A binder for this site, on a bacterial protein of the NlpC/P60 family, has to meet several kinds of chemistry at once. Aromatic and aliphatic side chains lie among charged groups and loops with exposed backbone. Covering the nonpolar parts is usually favorable, but each polar group that loses its water needs a new partner.

The target sequence is: MVGRSWLLGHADCWSLIRDYYRQEHGIALNDYSVEHEWWIDGKTRLYDDHWYEEGFREYQGPMRVGDMIMMQVSAPVTNHAGVYLGDGMMLHHLFGQLSQRYPYSGYFQERTVRVVRRKELL

The starting design is a 71-residue minibinder that meets the target mainly through two helices: QNPLKMTEDEFNKWADAQDRRFEKWLENYLKRLSELSKKELRRIRRAARRVFYEVMGGLRRDAEKRRKALQ

Predicted structure:
């Protein structure tokens, strides 16, 4: 059942991202169904296949509040994401932890593959 | 509440709490997947633990680097 697979922590991460953009920007992002541990073999590409069509564009300059940070953590594809909150902090969710503000630390910076911004904010 | 600004003792207590929360979540999550085989459950458990503890290890190293830079 594809809908149930989003109980994985990384699917929960997308739910947090959706909530942020709905609440803070009035933007409705699509909900995607994925299998358990969808990122292990690299065939399902939740973040990599959808960021552009959702209205995000790649950005290379200084980060701003509201930028989405796409990361690879022990995976062949992007399997994690956060929202930059300014002052070196990001909003993210990891494996059943409450949604939290965490430092956008050296570890996460080293695993960042793309930073994207809403086209409306360019 | 920034773990990178914690003392070593504060970080250790915080990290232990995160580890306990994660392990509790993981057990409850796997129980909800009772239709999956034991092989599939082991694969999910292994993958989730690898990612979580790698992240925690990275945060610990970042915190240690910050504390050394302040000495």
């Amino acid at each position: 059942m594809v809908g149930r697979s989003w109980l994985l922590g990384h699917a929960d991460c997308w739910s947090l991202i959706r909530d942020y953009y709905r609440q803070e920007h009035g933007i409705a992002l699509n909900d995607y169904s994925v299998e358990h541990e969808w990122w292990i073999d690299g065939k399902t590409r939740l973040y990599d296949d959808h960021w552009y069509e959702e209205g995000f564009r790649e950005y290379q300059g200084p980060m701003r509040v509201g930028d989405m940070i796409m990361m690879q953590v022990s995976a062949p594809v992007t399997n994690h994401a956060g929202v930059y909150l300014g002052d070196g902090m990001m909003l993210h969710h990891l494996f059943g932890q409450l949604s939290q503000r965490y430092p956008y630390s050296g570890y996460f910076q080293e695993r960042t593959v793309r930073v994207v911004r809403r086209k409306e904010l360019l | 509440q920034n773990p990178l600004k914690m003392t070593e003792d504060e970080f250790n207590k915080w990290a232990d709490a995160q580890d306990r929360r994660f392990e509790k979540w993981l057990e409850n999550y796997l129980k909800r997947l009772s239709e999956l085989s034991k092989k599939e459950l082991r694969r999910i458990r292994r993958a989730a633990r690898r990612v979580f503890y790698e992240v925690m290890g990275g945060l610990r190293r970042d915190a240690e680097k910050r504390r050394k830079a302040l000495q």

All structures here are computed, and the effect of each change is inferred from predictions, with nothing measured. Each mutant is made from the current lead, the best design so far, and compared with it.

The first mutant carries Tyr29Trp, in the binder's first helix. The tyrosine rests against target Leu7 and Leu8, and hydrogen bonds to target His36 and the Leu8 backbone. Assuming the binder acquires this change, the complex is predicted to be about as stable as before. The tryptophan loses the hydrogen bonds but lies against target Leu7 and His36, so its broader ring may make up the difference. Tyr29 stays.

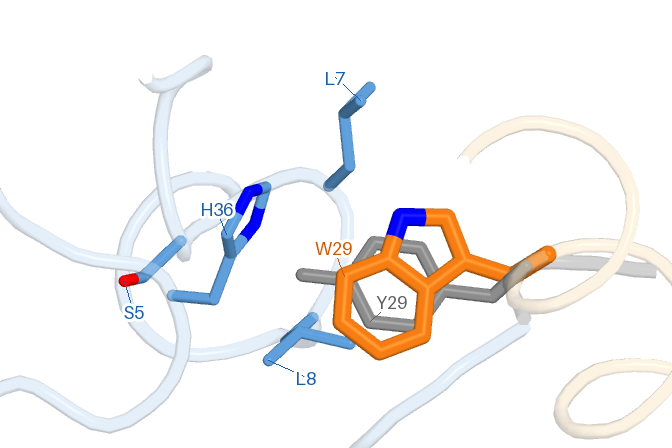
Tyr29Trp, with the old side chain in gray, the new one in orange, and target residues including Leu7, Leu8 and His36 in blue. Dashes in these pictures mark polar contacts in a single prediction; the text follows the consensus of the predictions, so the two can differ.

In the second helix, Glu54Tyr replaces a glutamate that hydrogen bonds to target Ser74 and Tyr107, leans on that tyrosine, and forms a salt bridge with target Arg111. In the modelled complex, this mutant binds far less favorably than the current lead. The new ring touches Ser74, and a backbone hydrogen bond links the residue to Tyr107, but the side-chain hydrogen bonds and salt bridge are gone. A bulky aromatic group probably fits poorly among these polar partners.

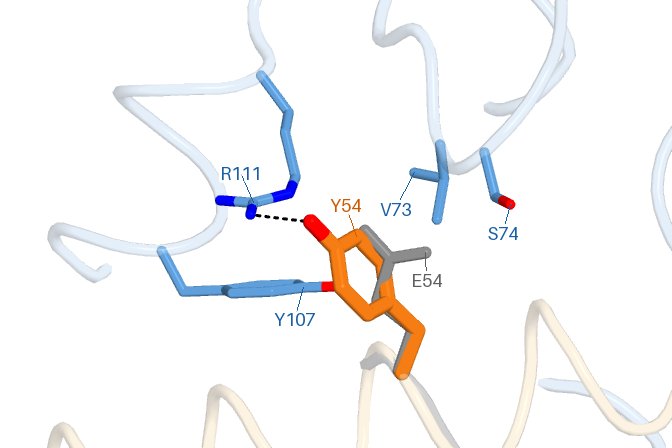
Glu54Tyr beside target Val73, Ser74, Tyr107 and Arg111.

Farther along that helix, Asp62Arg reverses a charge. The aspartate nestles against target Gly106 and Tyr107, hydrogen bonding to their backbone and to target Ser105. What this change produces is much weaker predicted binding. The arginine cannot be placed reliably, so any explanation rests on what is removed. A target helix begins here, and the free backbone NH groups at the start of a helix generally suit a carboxylate much better than a long, positive side chain.

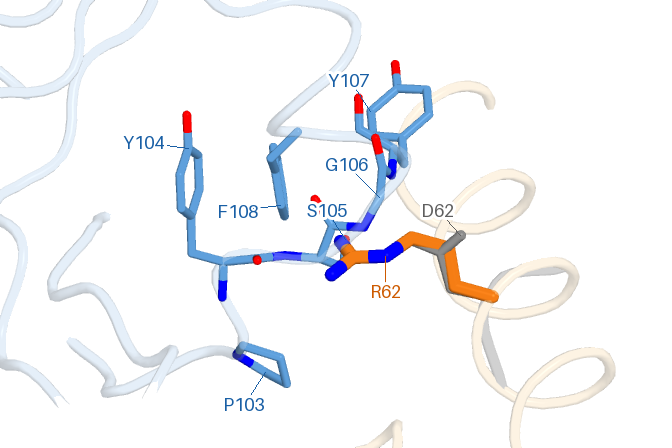
Asp62Arg laid onto the earlier design's pose, near target Ser105, Gly106 and Tyr107.

Asp62His puts an imidazole in place of the same aspartate, opposite target Ser105, Gly106 and Tyr107. With this change, the complex is expected to be far less stable. The histidine contacts only Ser105 and makes none of the former hydrogen bonds. Although histidine can accept a hydrogen bond, its ring apparently cannot reproduce the charge and geometry of a carboxylate.

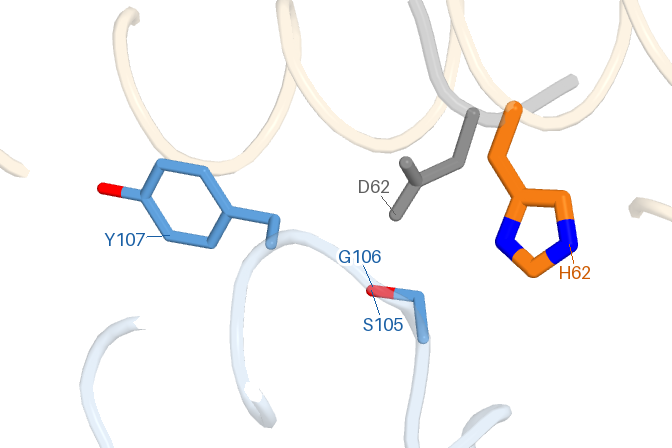
Asp62His with target Ser105, Gly106 and Tyr107.

Asp62Leu exchanges that aspartate, with its hydrogen bonds to target residues 105 to 107, for a nonpolar side chain of similar branched shape. The mutant is computed to bind much less favorably than the current lead. No dependable arrangement emerges for the leucine. Shape alone seems insufficient here, presumably because methyl groups offer the target backbone no hydrogen bond acceptor. The starting design remains the lead.

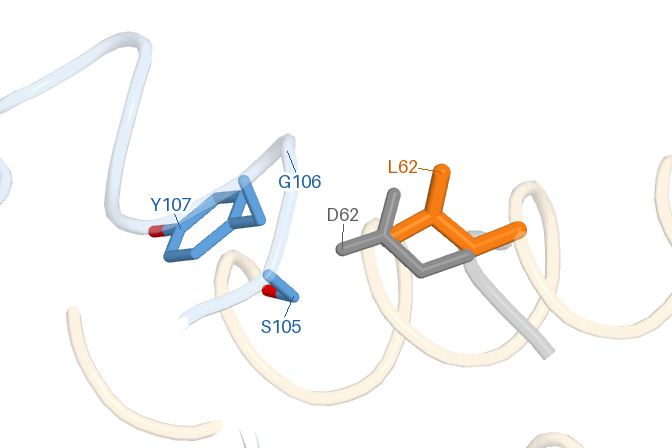
Asp62Leu opposite target Ser105, Gly106 and Tyr107.

Glu54Asn shortens and neutralizes the binder side chain that reaches target Ser74, Tyr107 and Arg111. The predicted result is tighter binding, and this mutant becomes the current lead. Asparagine keeps the contact and hydrogen bond with Tyr107 while giving up the Ser74 bond and the salt bridge. Elsewhere, binder Arg50 gains a hydrogen bond to the Ser74 backbone, and binder Arg21 loses touch with target Gln97. A short polar residue may simply fit this space better, enough to outweigh a lost charge pair.

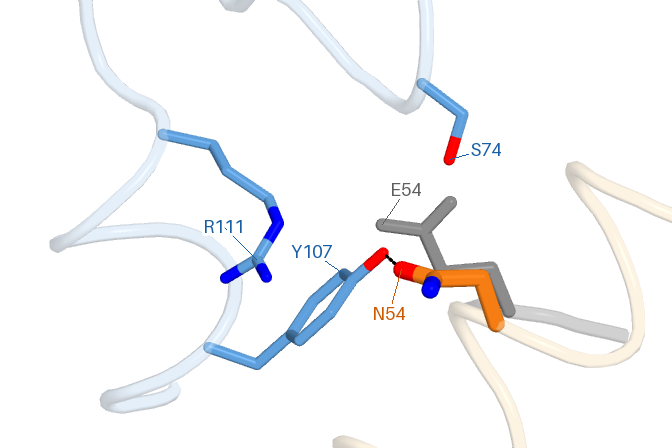
Glu54Asn among target Ser74, Tyr107 and Arg111.

Asn54Asp alters the new asparagine, which lies against target Tyr107 and hydrogen bonds to it. Once the binder takes on this change, the modelled complex is more stable, and Asp54 is carried forward. The aspartate retains the interactions with Tyr107 and recovers a hydrogen bond to target Ser74. Its charge may also suit the nearby target Arg111. Glutamate, asparagine and aspartate together help separate length from charge: the shorter reach appears to help, and at that reach a carboxylate does better than an amide.

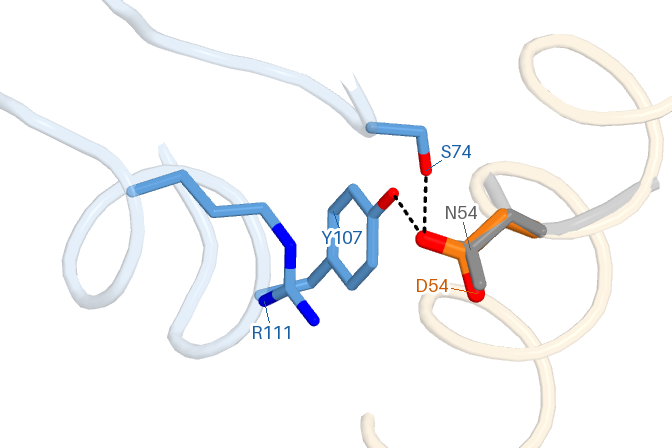
Asn54Asp with target Ser74, Tyr107 and Arg111.

Phe52Ile removes a ring in the second helix that sits against target Leu94 and Phe95. In the calculations, this mutant binds about as favorably as the current lead, which keeps its phenylalanine. Isoleucine still meets Phe95 but no longer reaches Leu94, suggesting that a smaller hydrophobic residue covers enough of this patch.

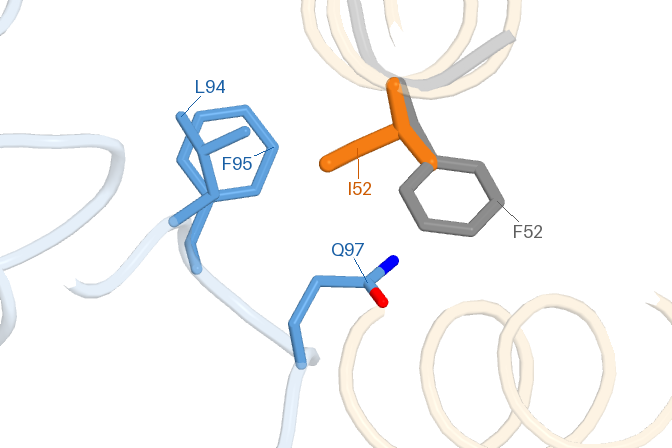
Phe52Ile next to target Leu94, Phe95 and Gln97.

Ala47Ser adds a hydroxyl to a small second-helix residue tucked against target Trp39 and Ile40. The change yields weaker predicted binding, so alanine stays. Serine keeps the Ile40 contact but loses Trp39, and several other contacts shift, with binder Arg43 trading target Ile40 for a salt bridge to target Glu37. The likely cost is a polar group pressed onto a nonpolar surface without a partner there, although the wider rearrangement may contribute.

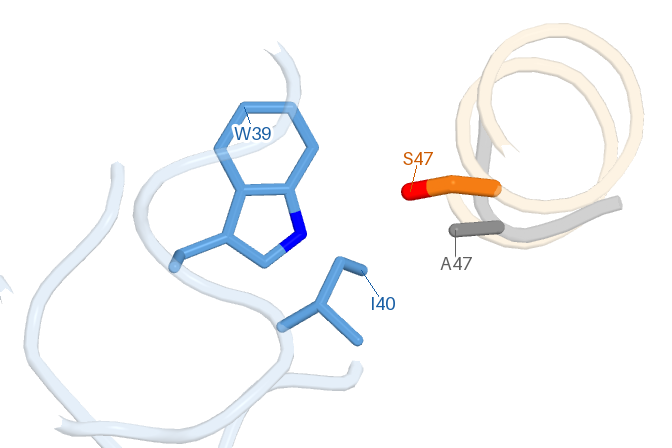
Ala47Ser beside target Trp39 and Ile40.

Asp62Phe brings a large nonpolar ring to the position where the current lead's aspartate hydrogen bonds to target Ser105 and the backbone of target Gly106 and Tyr107. If the binder acquires it, the complex is predicted to be much less stable, and Asp62 is retained. The phenylalanine only grazes Gly106. Arginine, histidine, leucine and phenylalanine differ widely, so their common outcome points to the loss of the small carboxylate and its hold on the target backbone.

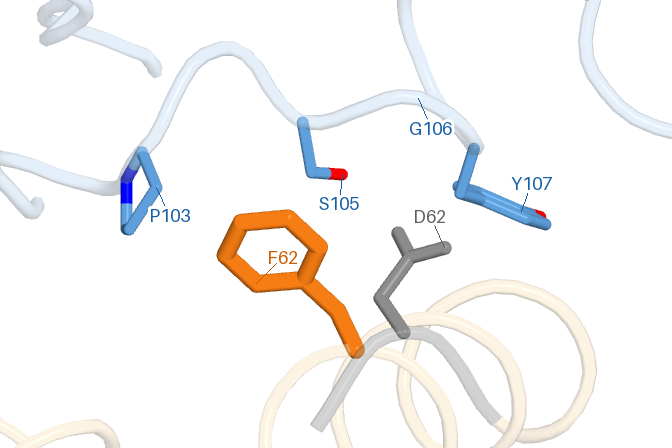
Asp62Phe near target Pro103, Ser105, Gly106 and Tyr107.

Val55Ile adds a carbon to a second-helix valine surrounded by target Leu94, Tyr107 and Phe108, with a backbone hydrogen bond to Tyr107. Modelled with the target, the mutant binds about as well as the current lead. Isoleucine preserves those interactions and also reaches target Val73. There seems to be room for the extra carbon but little reward for it, and valine stays.

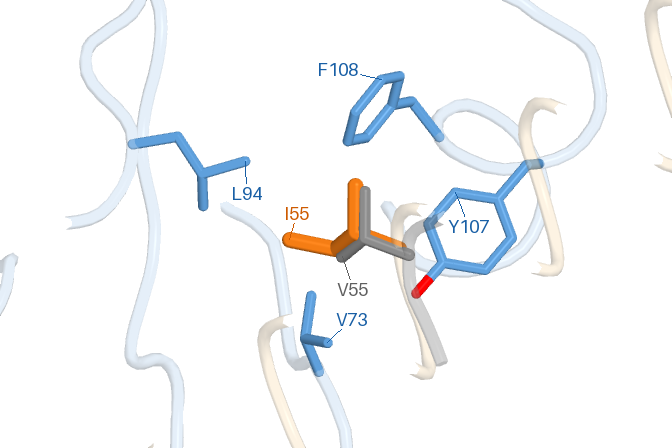
Val55Ile among target Val73, Leu94, Tyr107 and Phe108.

Glu40Arg reverses the charge of a residue early in the binder's second helix that has no consistent contact with the target. What it brings is tighter computed binding, making this mutant the current lead. The arginine forms salt bridges with target Glu35 and Glu37, and binder Arg43 also pairs with Glu37. Among other shifts, binder Asp62 loses its hydrogen bond to target Ser105. The change probably turns repulsion from an acidic loop into attraction, which shows why residues just outside an interface deserve attention.

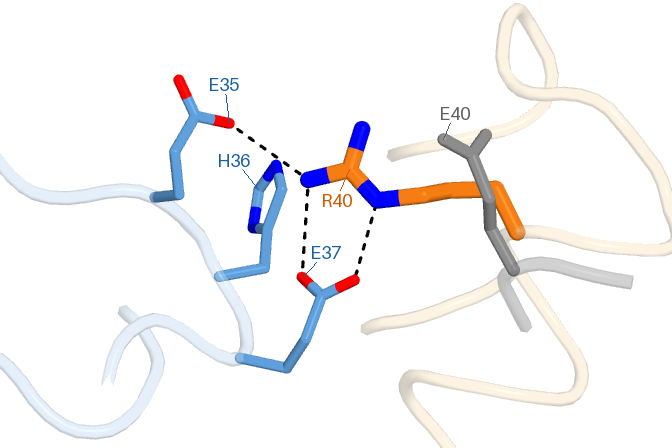
Glu40Arg with target Glu35, His36 and Glu37.

Ala48Ile enlarges a second-helix residue that touches target Phe95. With isoleucine in place, the complex is expected to be about as stable as before. The larger side chain contacts target Trp39 as well as Phe95, while the neighboring binder Ala47 loses target Ile40 and binder Arg43 picks it up. Packing may be redistributed more than improved, and the lead keeps Ala48.

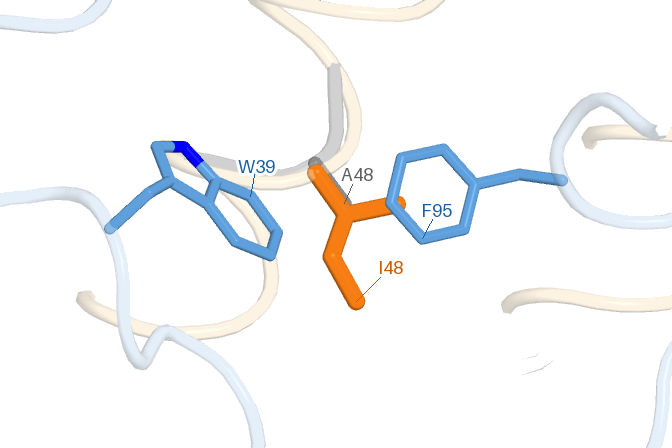
Ala48Ile beside target Trp39 and Phe95.

Val55Ile now returns in the lead that carries Arg40, where the valine already touches target Val73 along with Leu94, Tyr107 and Phe108. This mutant's predicted binding is roughly level with the current lead's. Isoleucine meets the same residues and keeps the backbone hydrogen bond to Tyr107. Valine, which is retained, appears to supply what this hydrophobic patch needs.

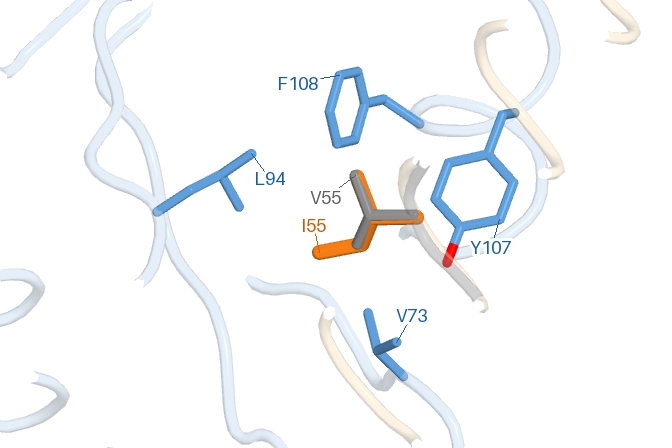
Val55Ile with target Val73, Leu94, Tyr107 and Phe108.

Back in the first helix, Tyr29Thr removes a ring that in the current lead lies on target Leu8 and hydrogen bonds to target His36. The change leaves computed binding essentially unaltered and is not carried forward. Threonine loses these interactions and merely brushes target Trp6. Since both a larger and a much smaller residue are tolerated, the tyrosine's contacts probably add little overall.

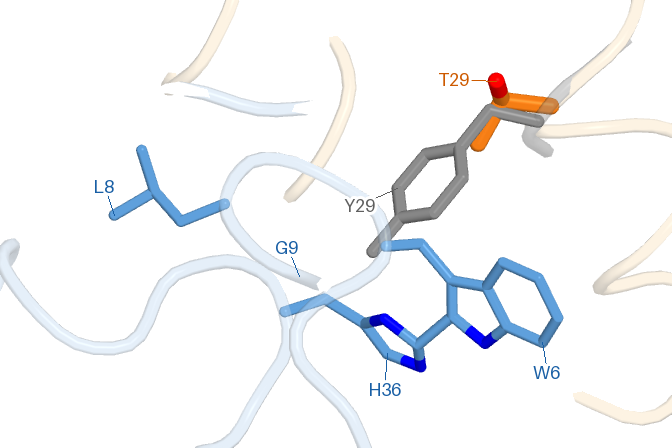
Tyr29Thr near target Trp6, Leu8, Gly9 and His36.

One helical turn away, Trp25Tyr replaces an indole that spans target Leu8, Phe95 and Gly96. Assuming the binder carries tyrosine here, the predicted stability of the complex is about the same. The smaller ring keeps Gly96, loses Leu8 and Phe95, and hydrogen bonds to the backbone of target Trp6. That bond may compensate for the lost nonpolar contact. Trp25 stays.

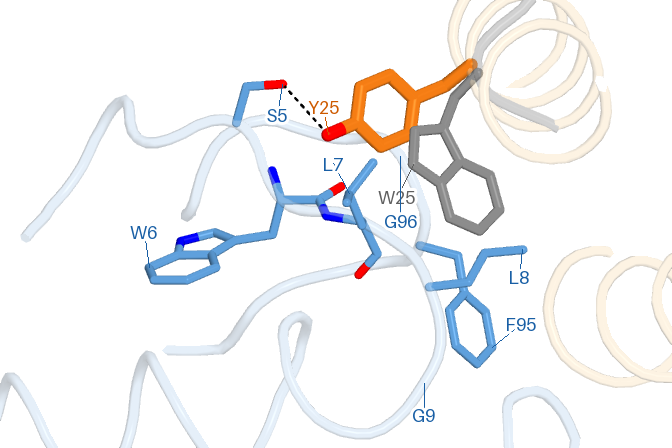
Trp25Tyr with target residues including Trp6, Leu8, Phe95 and Gly96.

Arg21Gln takes the charge from a first-helix residue that runs alongside target Gly96 and Gln97. In the modelled complex, the mutant binds about as favorably as the current lead, which is unchanged. Glutamine makes only glancing contact with Gln97. The arginine has no salt bridge to the target, which may explain why it is so readily replaced.

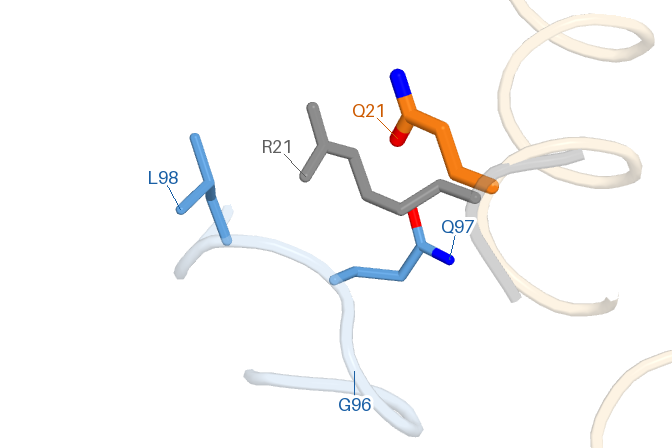
Arg21Gln beside target Gly96, Gln97 and Leu98.

The best design of the series differs from the start by Glu40Arg and Glu54Asp, the latter reached by way of asparagine. It is predicted to bind far more favorably than the starting design, and its interface is modelled with confidence.

Its sequence is: QNPLKMTEDEFNKWADAQDRRFEKWLENYLKRLSELSKKRLRRIRRAARRVFYDVMGGLRRDAEKRRKALQ

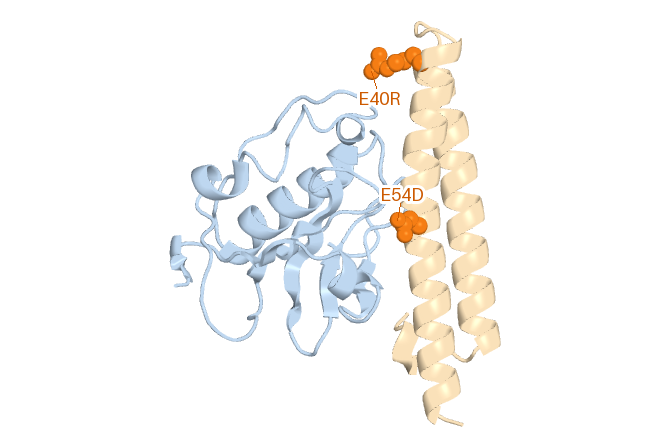
The whole final complex, with the target in pale blue, the binder in pale orange, and the changed side chains, Arg40 and Asp54, as orange spheres.

Against this target, the predictions favor well-placed charges along the binder's second helix. Position 62 is best as aspartate, facing the target backbone around Gly106 and Tyr107. Position 54 prefers a short polar side chain, with aspartate the best of those tried; in the final model it hydrogen bonds to target Ser74 and Tyr107 and forms a salt bridge with target Arg111. At position 40, arginine is favored over glutamate, joining binder Arg43 opposite the acidic target loop that holds Glu35 and Glu37.

Among these polar sites runs a nonpolar face, where binder Ala47, Ala48, Val51, Phe52 and Val55 cover target residues including Trp39, Val73, Leu94 and Phe95. Isoleucine is accepted at 48, 52 or 55 with no clear predicted gain, while position 51 is untested. First-helix positions 21, 25 and 29 likewise tolerate the changes tried. What the predictions advise against is a hydroxyl at 47, a bulky ring at 54, and trading the carboxylate at 62 for a basic, aromatic or aliphatic side chain.